The target was a bacterial DUF7660 domain-containing protein.

Target sequence: MEHKQHKLKTEMATKLRDALEQVSDERSFVEFLAHLATDWFTEAEIEATMPSSPYSSGVLGWENGSIGAFLEASCAWANASTKGLKYYTPSENPWRRAADILMAGKIYE

Starting minibinder sequence: QDPFEEAIAFNKRIRELLQQFSQLLDEAAEGKSSKVPFEELLEKIEEVLKEIIKDFGQDDGSHRTSPKLKEQLQELIDIYMKLVQ

Computed backbone of the complex, before any changes:
């Protein structure tokens, strides 16, 4: 059970990360958005049958479980990262910057 | 280095500490039925709480203490306070 979840978590994280790194224009941004949506629905399906502990994130790492929380977290991270962070330099490409902000919406609590 | 990997690692550590805190509180609430002496459980609970507070105090823009995490921690602290009264 945990081996299968760990393998799935790794595969989904790799796919999502690869899609983010390829964002450079509208087409690749939309492809990233599709991967992000698939990541959300995949976690929702697993959590419906095997709920995580109330103190853990979802199995694929979603920290923000509503549209409002996701949007608020995206906004907060965007504001915090405008001039960069310890390990982050904002992309000059607005498609990539926007994708980074949406990726943060998943994980920024 | 990757900002999202750093955020994910921080989230994982905080969630593991909250889960440890909750589990220790559950065991302490068993009272005399617990196999571990109550005072030993309180020491471990206080050690975990110190680690949580340390991590909550780290704010470099890559992390924040969300309202959800604050609420969850407060629920656990309330349980702890009832146990030590």
């Amino acid at each position: 059970m945990e081996h299968k979840q760990h393998k799935l978590k790794t595969e989904m994280a790799t796919k999502l990360r690869d899609a983010l790194e390829q964002v450079s224009d509208e087409r690749s941004f939309v492809e990233f958005l599709a991967h992000l949506a698939t990541d959300w629905f995949t976690e929702a399906e697993i959590e419906a049958t095997m709920p995580s502990s109330p103190y853990s994130s979802g199995v694929l790492g979603w920290e923000n479980g509503s549209i409002g929380a996701f949007l608020e977290a995206s906004c907060a991270w965007a504001n915090a990262s405008t001039k960069g962070l310890k390990y982050y330099t904002p992309s000059e490409n607005p498609w990539r910057r926007a994708a980074d902000i949406l990726m943060a919406g998943k994980i920024y609590e | 280095q990757d900002p999202f990997e750093e955020a994910i690692a921080f989230n994982k550590r905080i969630r593991e500490l909250l889960q440890q805190f909750s589990q220790l509180l559950d065991e302490a609430a068993e009272g005399k039925s617990s196999k571990v002496p109550f005072e030993e459980l309180l020491e471990k609970i206080e050690e975990v709480l110190k680690e949580i507070i340390k991590d909550f105090g780290q704010d470099d823009g890559s992390h924040r203490t969300s309202p959800k995490l604050k609420e969850q921690l407060q629920e656990l602290i309330d349980i702890y306070m009832k146990l030590v009264q």

Every structure and binding effect described here, however plausible, was computed rather than measured.

## Candidate 1: E5N+E75P

E5N+E75P left predicted binding about the same, and the starting design remained the baseline. Binder Glu5 had only grazed target Arg17, and binder Glu75 had no lasting contact, so there was probably little to lose. The candidate's placement on the target was uncertain.

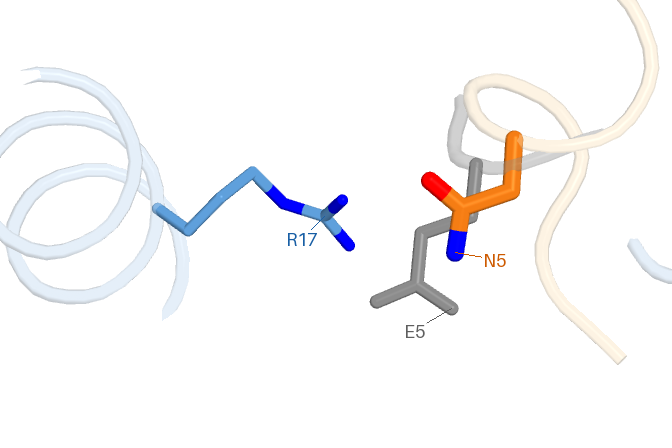
E5N is shown near target Arg17, with the old side chain gray, the new one orange and target residues blue. Dashes in these pictures mark polar contacts in a single prediction; the text goes by what most predictions agree on, which may be fewer bonds.

## Candidate 2: D60H+S66E

D60H+S66E was predicted to diminish binding. In the binder's loop, Asp60 had no stable partner, but Ser66 had hydrogen-bonded to target Glu109. The new geometry was unresolved, though a glutamate there would plausibly repel that acidic residue.

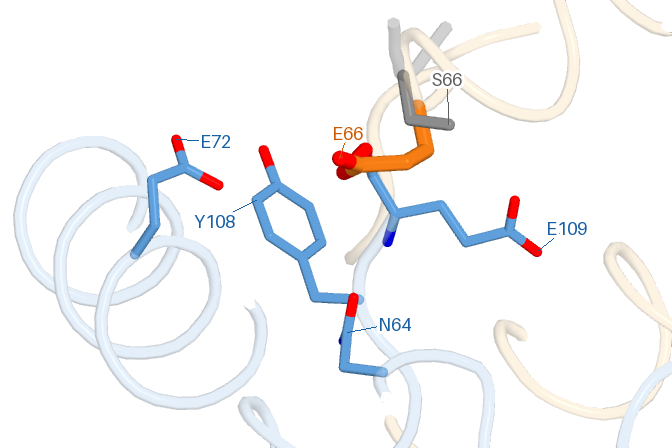
S66E is shown with target Asn64, Glu72, Tyr108 and Glu109.

## Candidate 3: R15I+L18K+Q72K

R15I+L18K+Q72K underperformed in silico. Binder Arg15, on the first helix, had formed salt bridges with target Glu63 and Glu109, which isoleucine cannot do. Binder Leu18 and Gln72 had rested against target Tyr55, with Gln72 also hydrogen-bonding to the target's Pro54 backbone. Any of these changes could have mattered, and no reliable arrangement emerged.

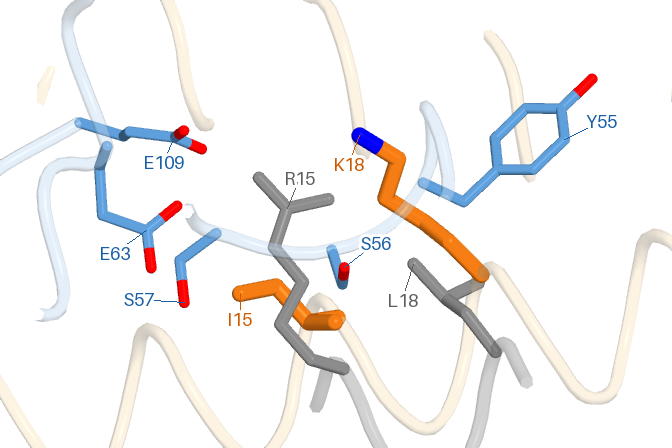
R15I and L18K are shown with target Tyr55, Ser56, Ser57, Glu63 and Glu109.

## Candidate 4: E5Q+R64A+L69A

With E5Q+R64A+L69A, the binder was less likely to bind, by the model. Its Arg64 had paired with target Glu72 and lain against Tyr108 and Glu109, while its Leu69 also touched Glu109. The new contacts were uncertain, but the alanines' loss of reach seemed a likelier cause than the peripheral E5Q.

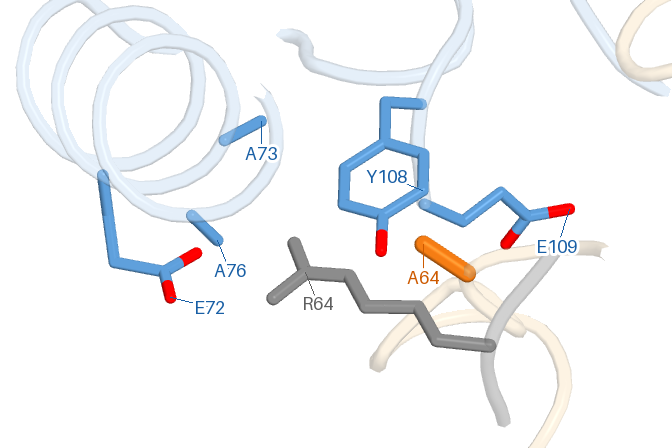
R64A, laid onto the baseline's pose, is shown with target Glu72, Ala73, Ala76, Tyr108 and Glu109.

## Candidate 5: D2H+N11D+Q19T

The modelled interface deteriorated with D2H+N11D+Q19T. Binder Asp2 had formed a salt bridge with target Arg17, binder Asn11 had hydrogen-bonded to target Glu63 and the Ile107 backbone, and binder Gln19 was marginal. Aspartate lacks asparagine's donor group and might repel Glu63, although no dependable structure was available to check this.

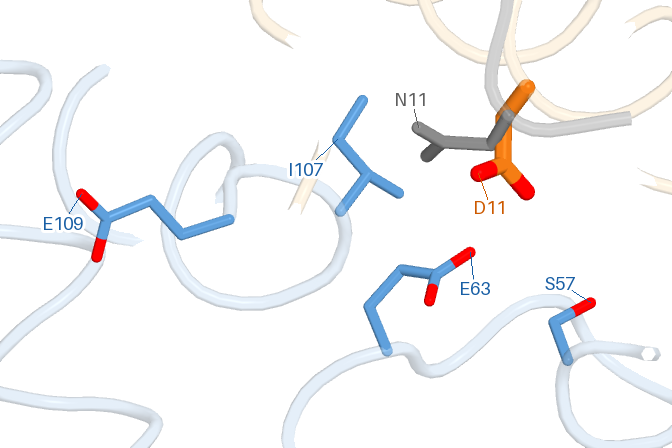
N11D is shown with target Ser57, Glu63, Ile107 and Glu109.

## Candidate 6: E6Q+D60T+R64K

E6Q+D60T+R64K was predicted to bind more weakly and could not be placed reliably. Binder Glu6 had leaned on target Tyr87, and binder Asp60 was unengaged. Lysine preserved the charge of binder Arg64 but not its broad, flat end, which may have suited the surface near target Tyr108.

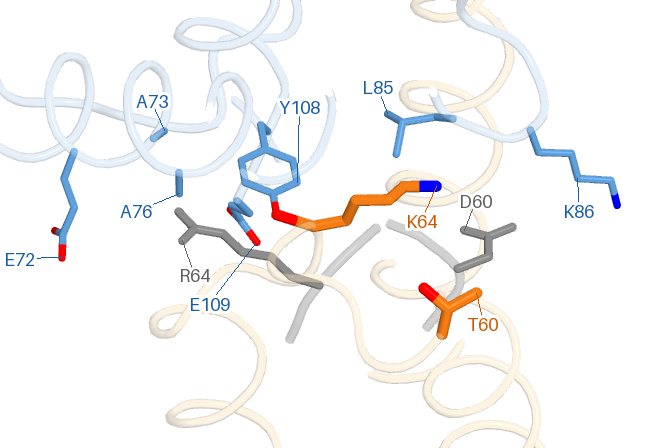
R64K and D60T are shown with target Glu72, Ala76, Leu85, Lys86, Tyr108 and Glu109.

## Candidate 7: A7I+S62A

A7I+S62A was predicted to boost binding and became the baseline. Binder Ala7 had scarcely reached target Ile107, whereas isoleucine nestled against both Ile107 and Tyr108. Binder position 62 stayed peripheral, and binder Arg15 gained a hydrogen bond to the target's Ser56 backbone. Fuller hydrophobic packing was a plausible explanation, though A7I was not tested alone.

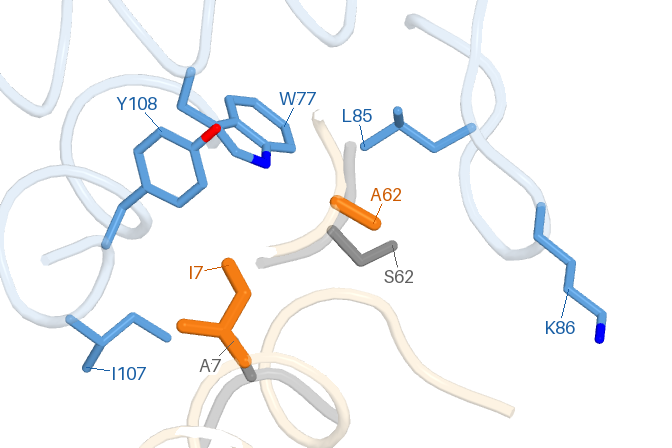
A7I and S62A are shown with target Trp77, Leu85, Lys86, Ile107 and Tyr108.

## Candidate 8: F4L+S66A+L69T

F4L+S66A+L69T made binding less likely, by the model. Binder Phe4 had occupied a largely hydrophobic site formed by target Leu20, Trp77, Asp100, Met103, Ala104 and Ile107, which leucine might underfill. The other substitutions removed the binder's Ser66 hydroxyl and shortened its Leu69, both beside target Glu109. The resulting contacts were undetermined.

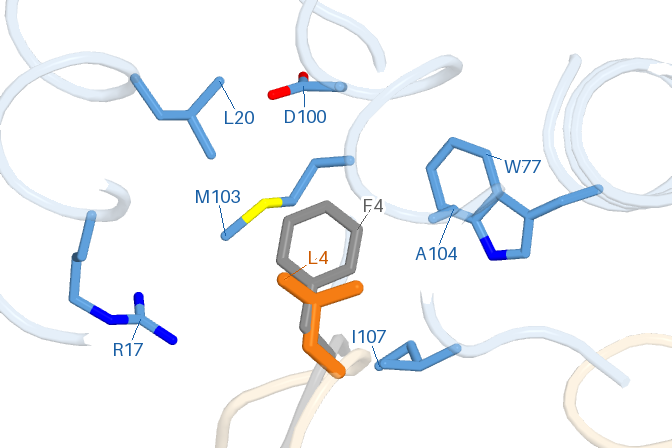
F4L is shown with target Leu20, Trp77, Asp100, Met103, Ala104 and Ile107.

## Candidate 9: Q19V+K68Q+L69K

Q19V+K68Q+L69K outperformed the baseline in silico and replaced it. On the binder's third helix, Lys69 kept leucine's contact with target Glu109 and added a salt bridge, while binder positions 19 and 68 lost only faint contacts. Binder Arg15 gave up its own Glu109 bridge and some contacts with target Tyr55 and Ser56. Lysine's charge may have outweighed those losses.

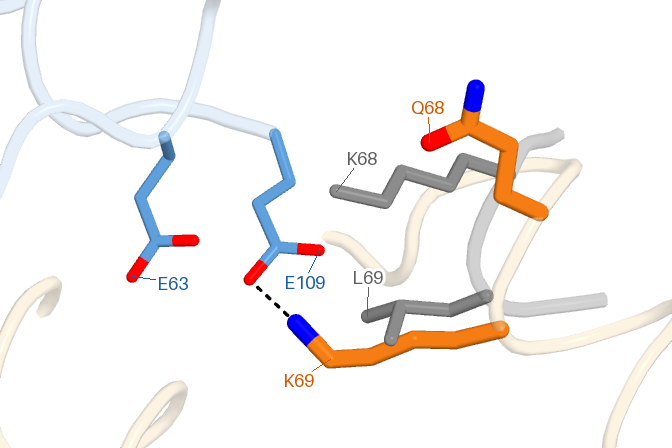
L69K and K68Q are shown with target Glu63 and Glu109.

## Candidate 10: P3V+R64Y

With P3V+R64Y, the modelled interface deteriorated. Binder Val3 touched target Trp77 and Tyr87 as well as proline's partner, Tyr88. Binder Tyr64, however, retained only the contact with target Tyr108, losing arginine's links to Glu72 and Glu109. Those losses may have counted in this setting, but so might removing proline's rigidity at the start of the helix.

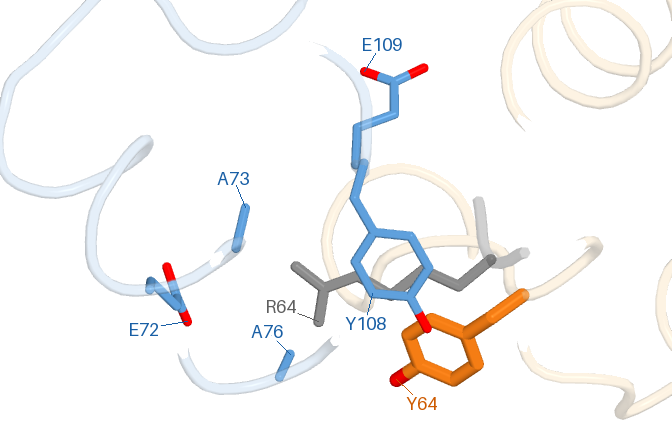
R64Y is shown with target Glu72, Ala73, Ala76, Tyr108 and Glu109.

## Candidate 11: F4M+I8V+R15Y

F4M+I8V+R15Y was predicted to bind far more weakly. Flexible methionine replaced the binder's Phe4 ring, valine shortened its Ile8 beside target Ile107, and tyrosine removed the charge that paired its Arg15 with target Glu63. No trustworthy complex emerged, and the damage could not be assigned to one substitution.

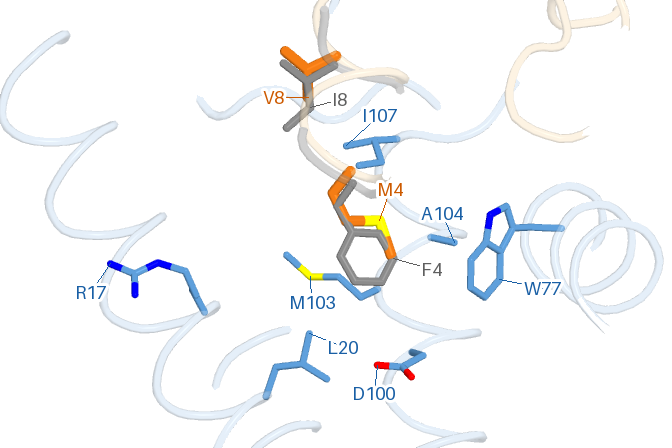
F4M and I8V are shown with target Leu20, Trp77, Met103, Ala104 and Ile107.

## Candidate 12: D2K+K69D

D2K+K69D underperformed badly in silico. Both substitutions reversed a charge in a salt bridge, that of binder Asp2 with target Arg17 and that of binder Lys69 with target Glu109. Repulsion was a reasonable inference, although the candidate's position remained unresolved.

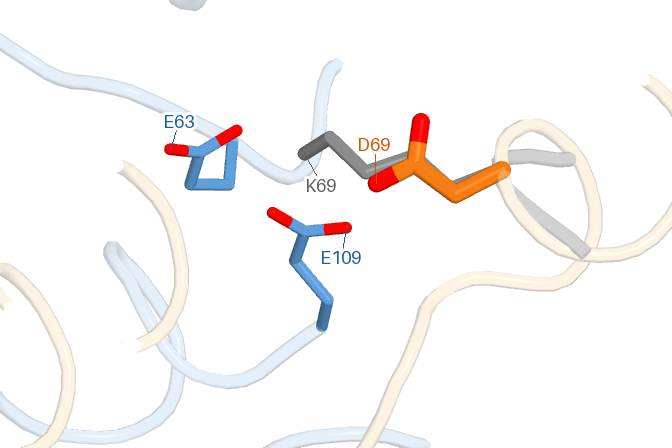
K69D is shown with target Glu63 and Glu109.

## Candidate 13: E6R+T65G+P67K

E6R+T65G+P67K was predicted to boost binding greatly and became the baseline. Binder Arg6 lay against target Tyr87 as glutamate had, possibly adding a cation–aromatic attraction. Binder positions 65 and 67 had been unengaged. Now Gly65 brushed target Glu109, and Lys67 hydrogen-bonded to it through a backbone NH that proline lacks.

Binder Val19 and Ser22 also settled against target Tyr55, while some contacts with target Tyr108 and Glu109 disappeared. A more flexible loop may have let the binder reseat itself, but no substitution could be credited alone.

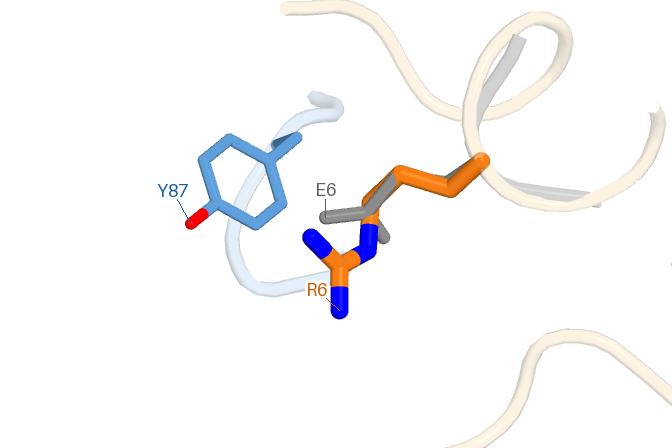
E6R is shown with target Tyr87.

## Candidate 14: Q68R+E75W

Q68R+E75W was much less likely to bind, by the model. Binder Gln68 had made a backbone hydrogen bond to target Glu109, whereas arginine formed salt bridges with both Glu63 and Glu109. Binder Trp75, like glutamate, only skimmed target Tyr55. Meanwhile, binder Val19 lost contact with target Tyr55 and Ser56, and binder Arg64 lost its packing against target Glu72. The new salt bridges may have come at the expense of overall fit.

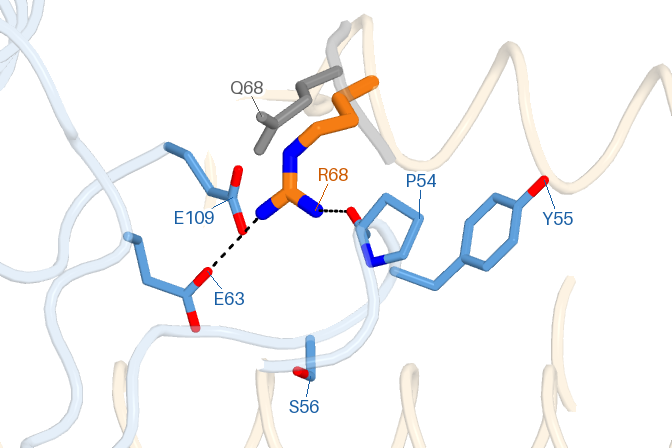
Q68R is shown with target Pro54, Tyr55, Ser56, Glu63 and Glu109.

## Candidate 15: P3A+H63E+R64Y

The modelled interface deteriorated sharply with P3A+H63E+R64Y. Binder Ala3 exchanged proline's contact with target Trp77 for Tyr87, and binder position 63 remained marginal. Binder Tyr64 lost arginine's hold on target Glu72 and Ala73 and only grazed Tyr108 and Glu109. The salt bridge from binder Asp2 to target Arg17 also vanished, suggesting a broader shift.

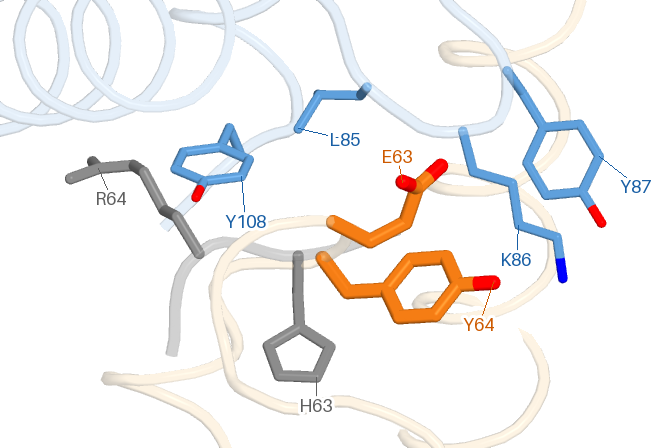
R64Y and H63E are shown with target Leu85, Lys86, Tyr87 and Tyr108, with the old binder laid onto the new pose.

## Candidate 16: D2E+R6K+E75L

D2E+R6K+E75L was predicted to diminish binding severely. The first two substitutions preserved charge but altered the side chains meeting target Arg17 and Tyr87, while binder Glu75 had hardly reached target Tyr55. Shape may have mattered alongside charge, but without a credible structure the contacts could not explain so large a drop.

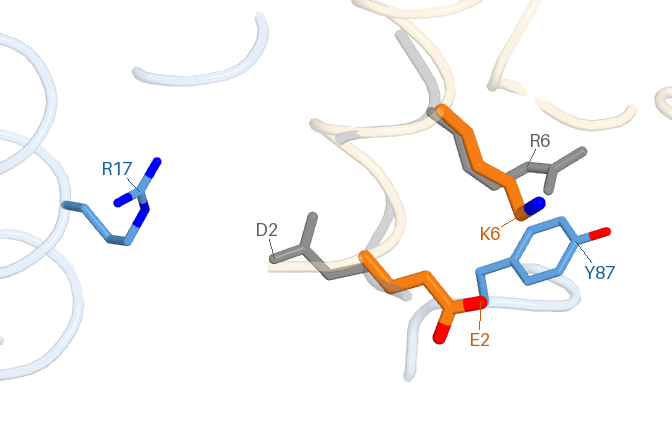
D2E and R6K are shown with target Arg17 and Tyr87.

## Candidate 17: R6L+S22D

R6L+S22D was predicted to bind much more weakly. Binder Leu6 still touched target Tyr87, though without arginine's charge. Binder Asp22 largely lost serine's contact with target Tyr55, and binder Val19 came away from Tyr55 and Ser56. Either the missing cation or an acid beside the Tyr55 ring could have been responsible.

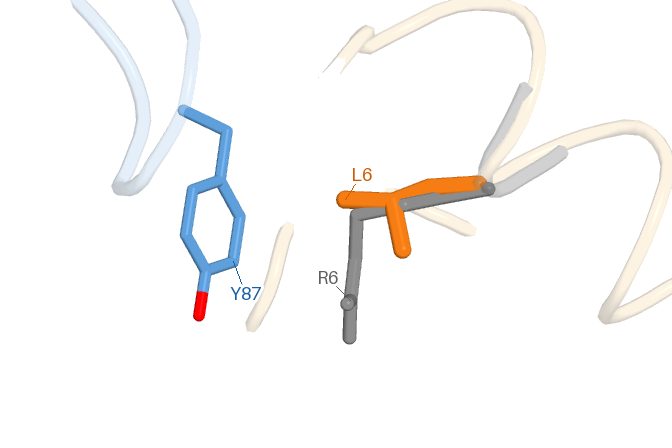
R6L is shown with target Tyr87.

## Candidate 18: G61S+R64Y

G61S+R64Y outperformed the baseline in silico and was carried forward. Binder Ser61, like glycine, only brushed target Tyr108. Binder Tyr64 replaced arginine's salt bridge to target Glu72 with a hydrogen bond, kept the contacts with Ala73, Tyr108 and Glu109, and reached Ala76. Binder Gly65 gained a backbone hydrogen bond to target Glu109.

R64Y had also appeared in candidates 10 and 15, both alongside a replacement of binder Pro3. The value of the tyrosine therefore seemed to depend on the surrounding sequence.

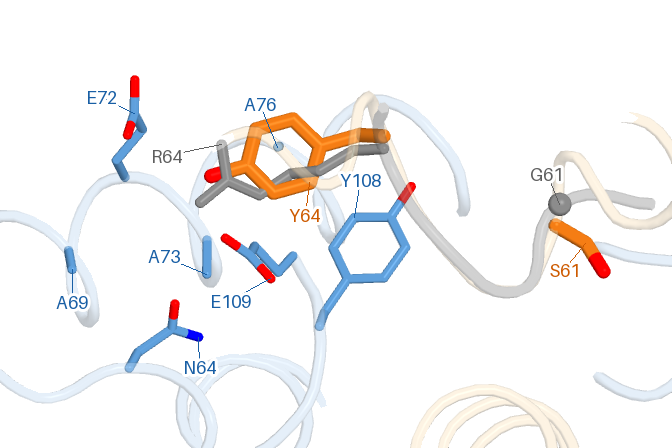
R64Y and G61S are shown with target Asn64, Ala69, Glu72, Ala73, Ala76, Tyr108 and Glu109.

## What the predictions favored

Candidate 18 was the best design overall, with a confidently modelled interface and far better predicted binding than the start. It carried E6R+A7I+Q19V+G61S+S62A+R64Y+T65G+P67K+K68Q+L69K.

Final sequence: QDPFERIIAFNKRIRELLVQFSQLLDEAAEGKSSKVPFEELLEKIEEVLKEIIKDFGQDDSAHYGSKQKKEQLQELIDIYMKLVQ

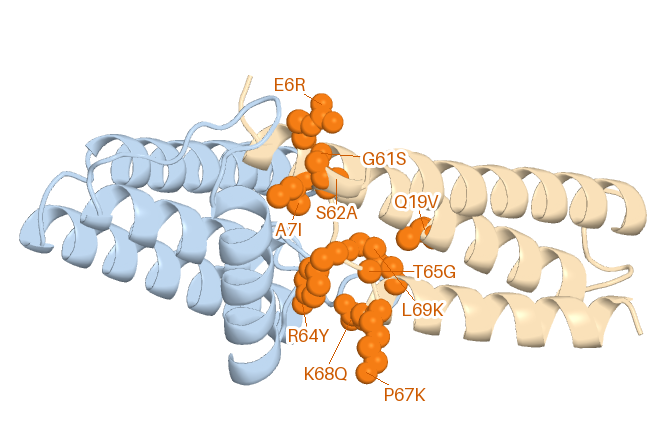
The final complex is shown with the target pale blue, the binder pale orange and side chains that differ from the start as orange spheres.

Because substitutions always came in groups, the preferences at single positions remained inferences. On the binder's first helix, the predictions favored a hydrophobic core of Pro3 against target Trp77 and Tyr88, aromatic Phe4 in the site around Met103, and Ile7 and Ile8 against target Ile107. Binder Asp2 supplied a short acid for target Arg17, and binder Arg6 lay on target Tyr87.

Target Glu63 and Glu109 were best met by hydrogen-bond donors and positive charges from binder Asn11, Arg15 and Lys69, together with a proline-free backbone across binder positions 64 to 68. Binder position 64 suited a large, flat side chain with a polar tip for target Glu72, either arginine or, in the final context, tyrosine. Around target Tyr55, the predictions favored uncharged side chains at binder Val19, Ser22, Gln72 and Leu76, with a hydrogen bond from binder Glu75.

They weighed against replacing binder Pro3 or Phe4, placing acids at binder positions 11, 22, 66 or 69, and adding salt bridges at the cost of existing packing.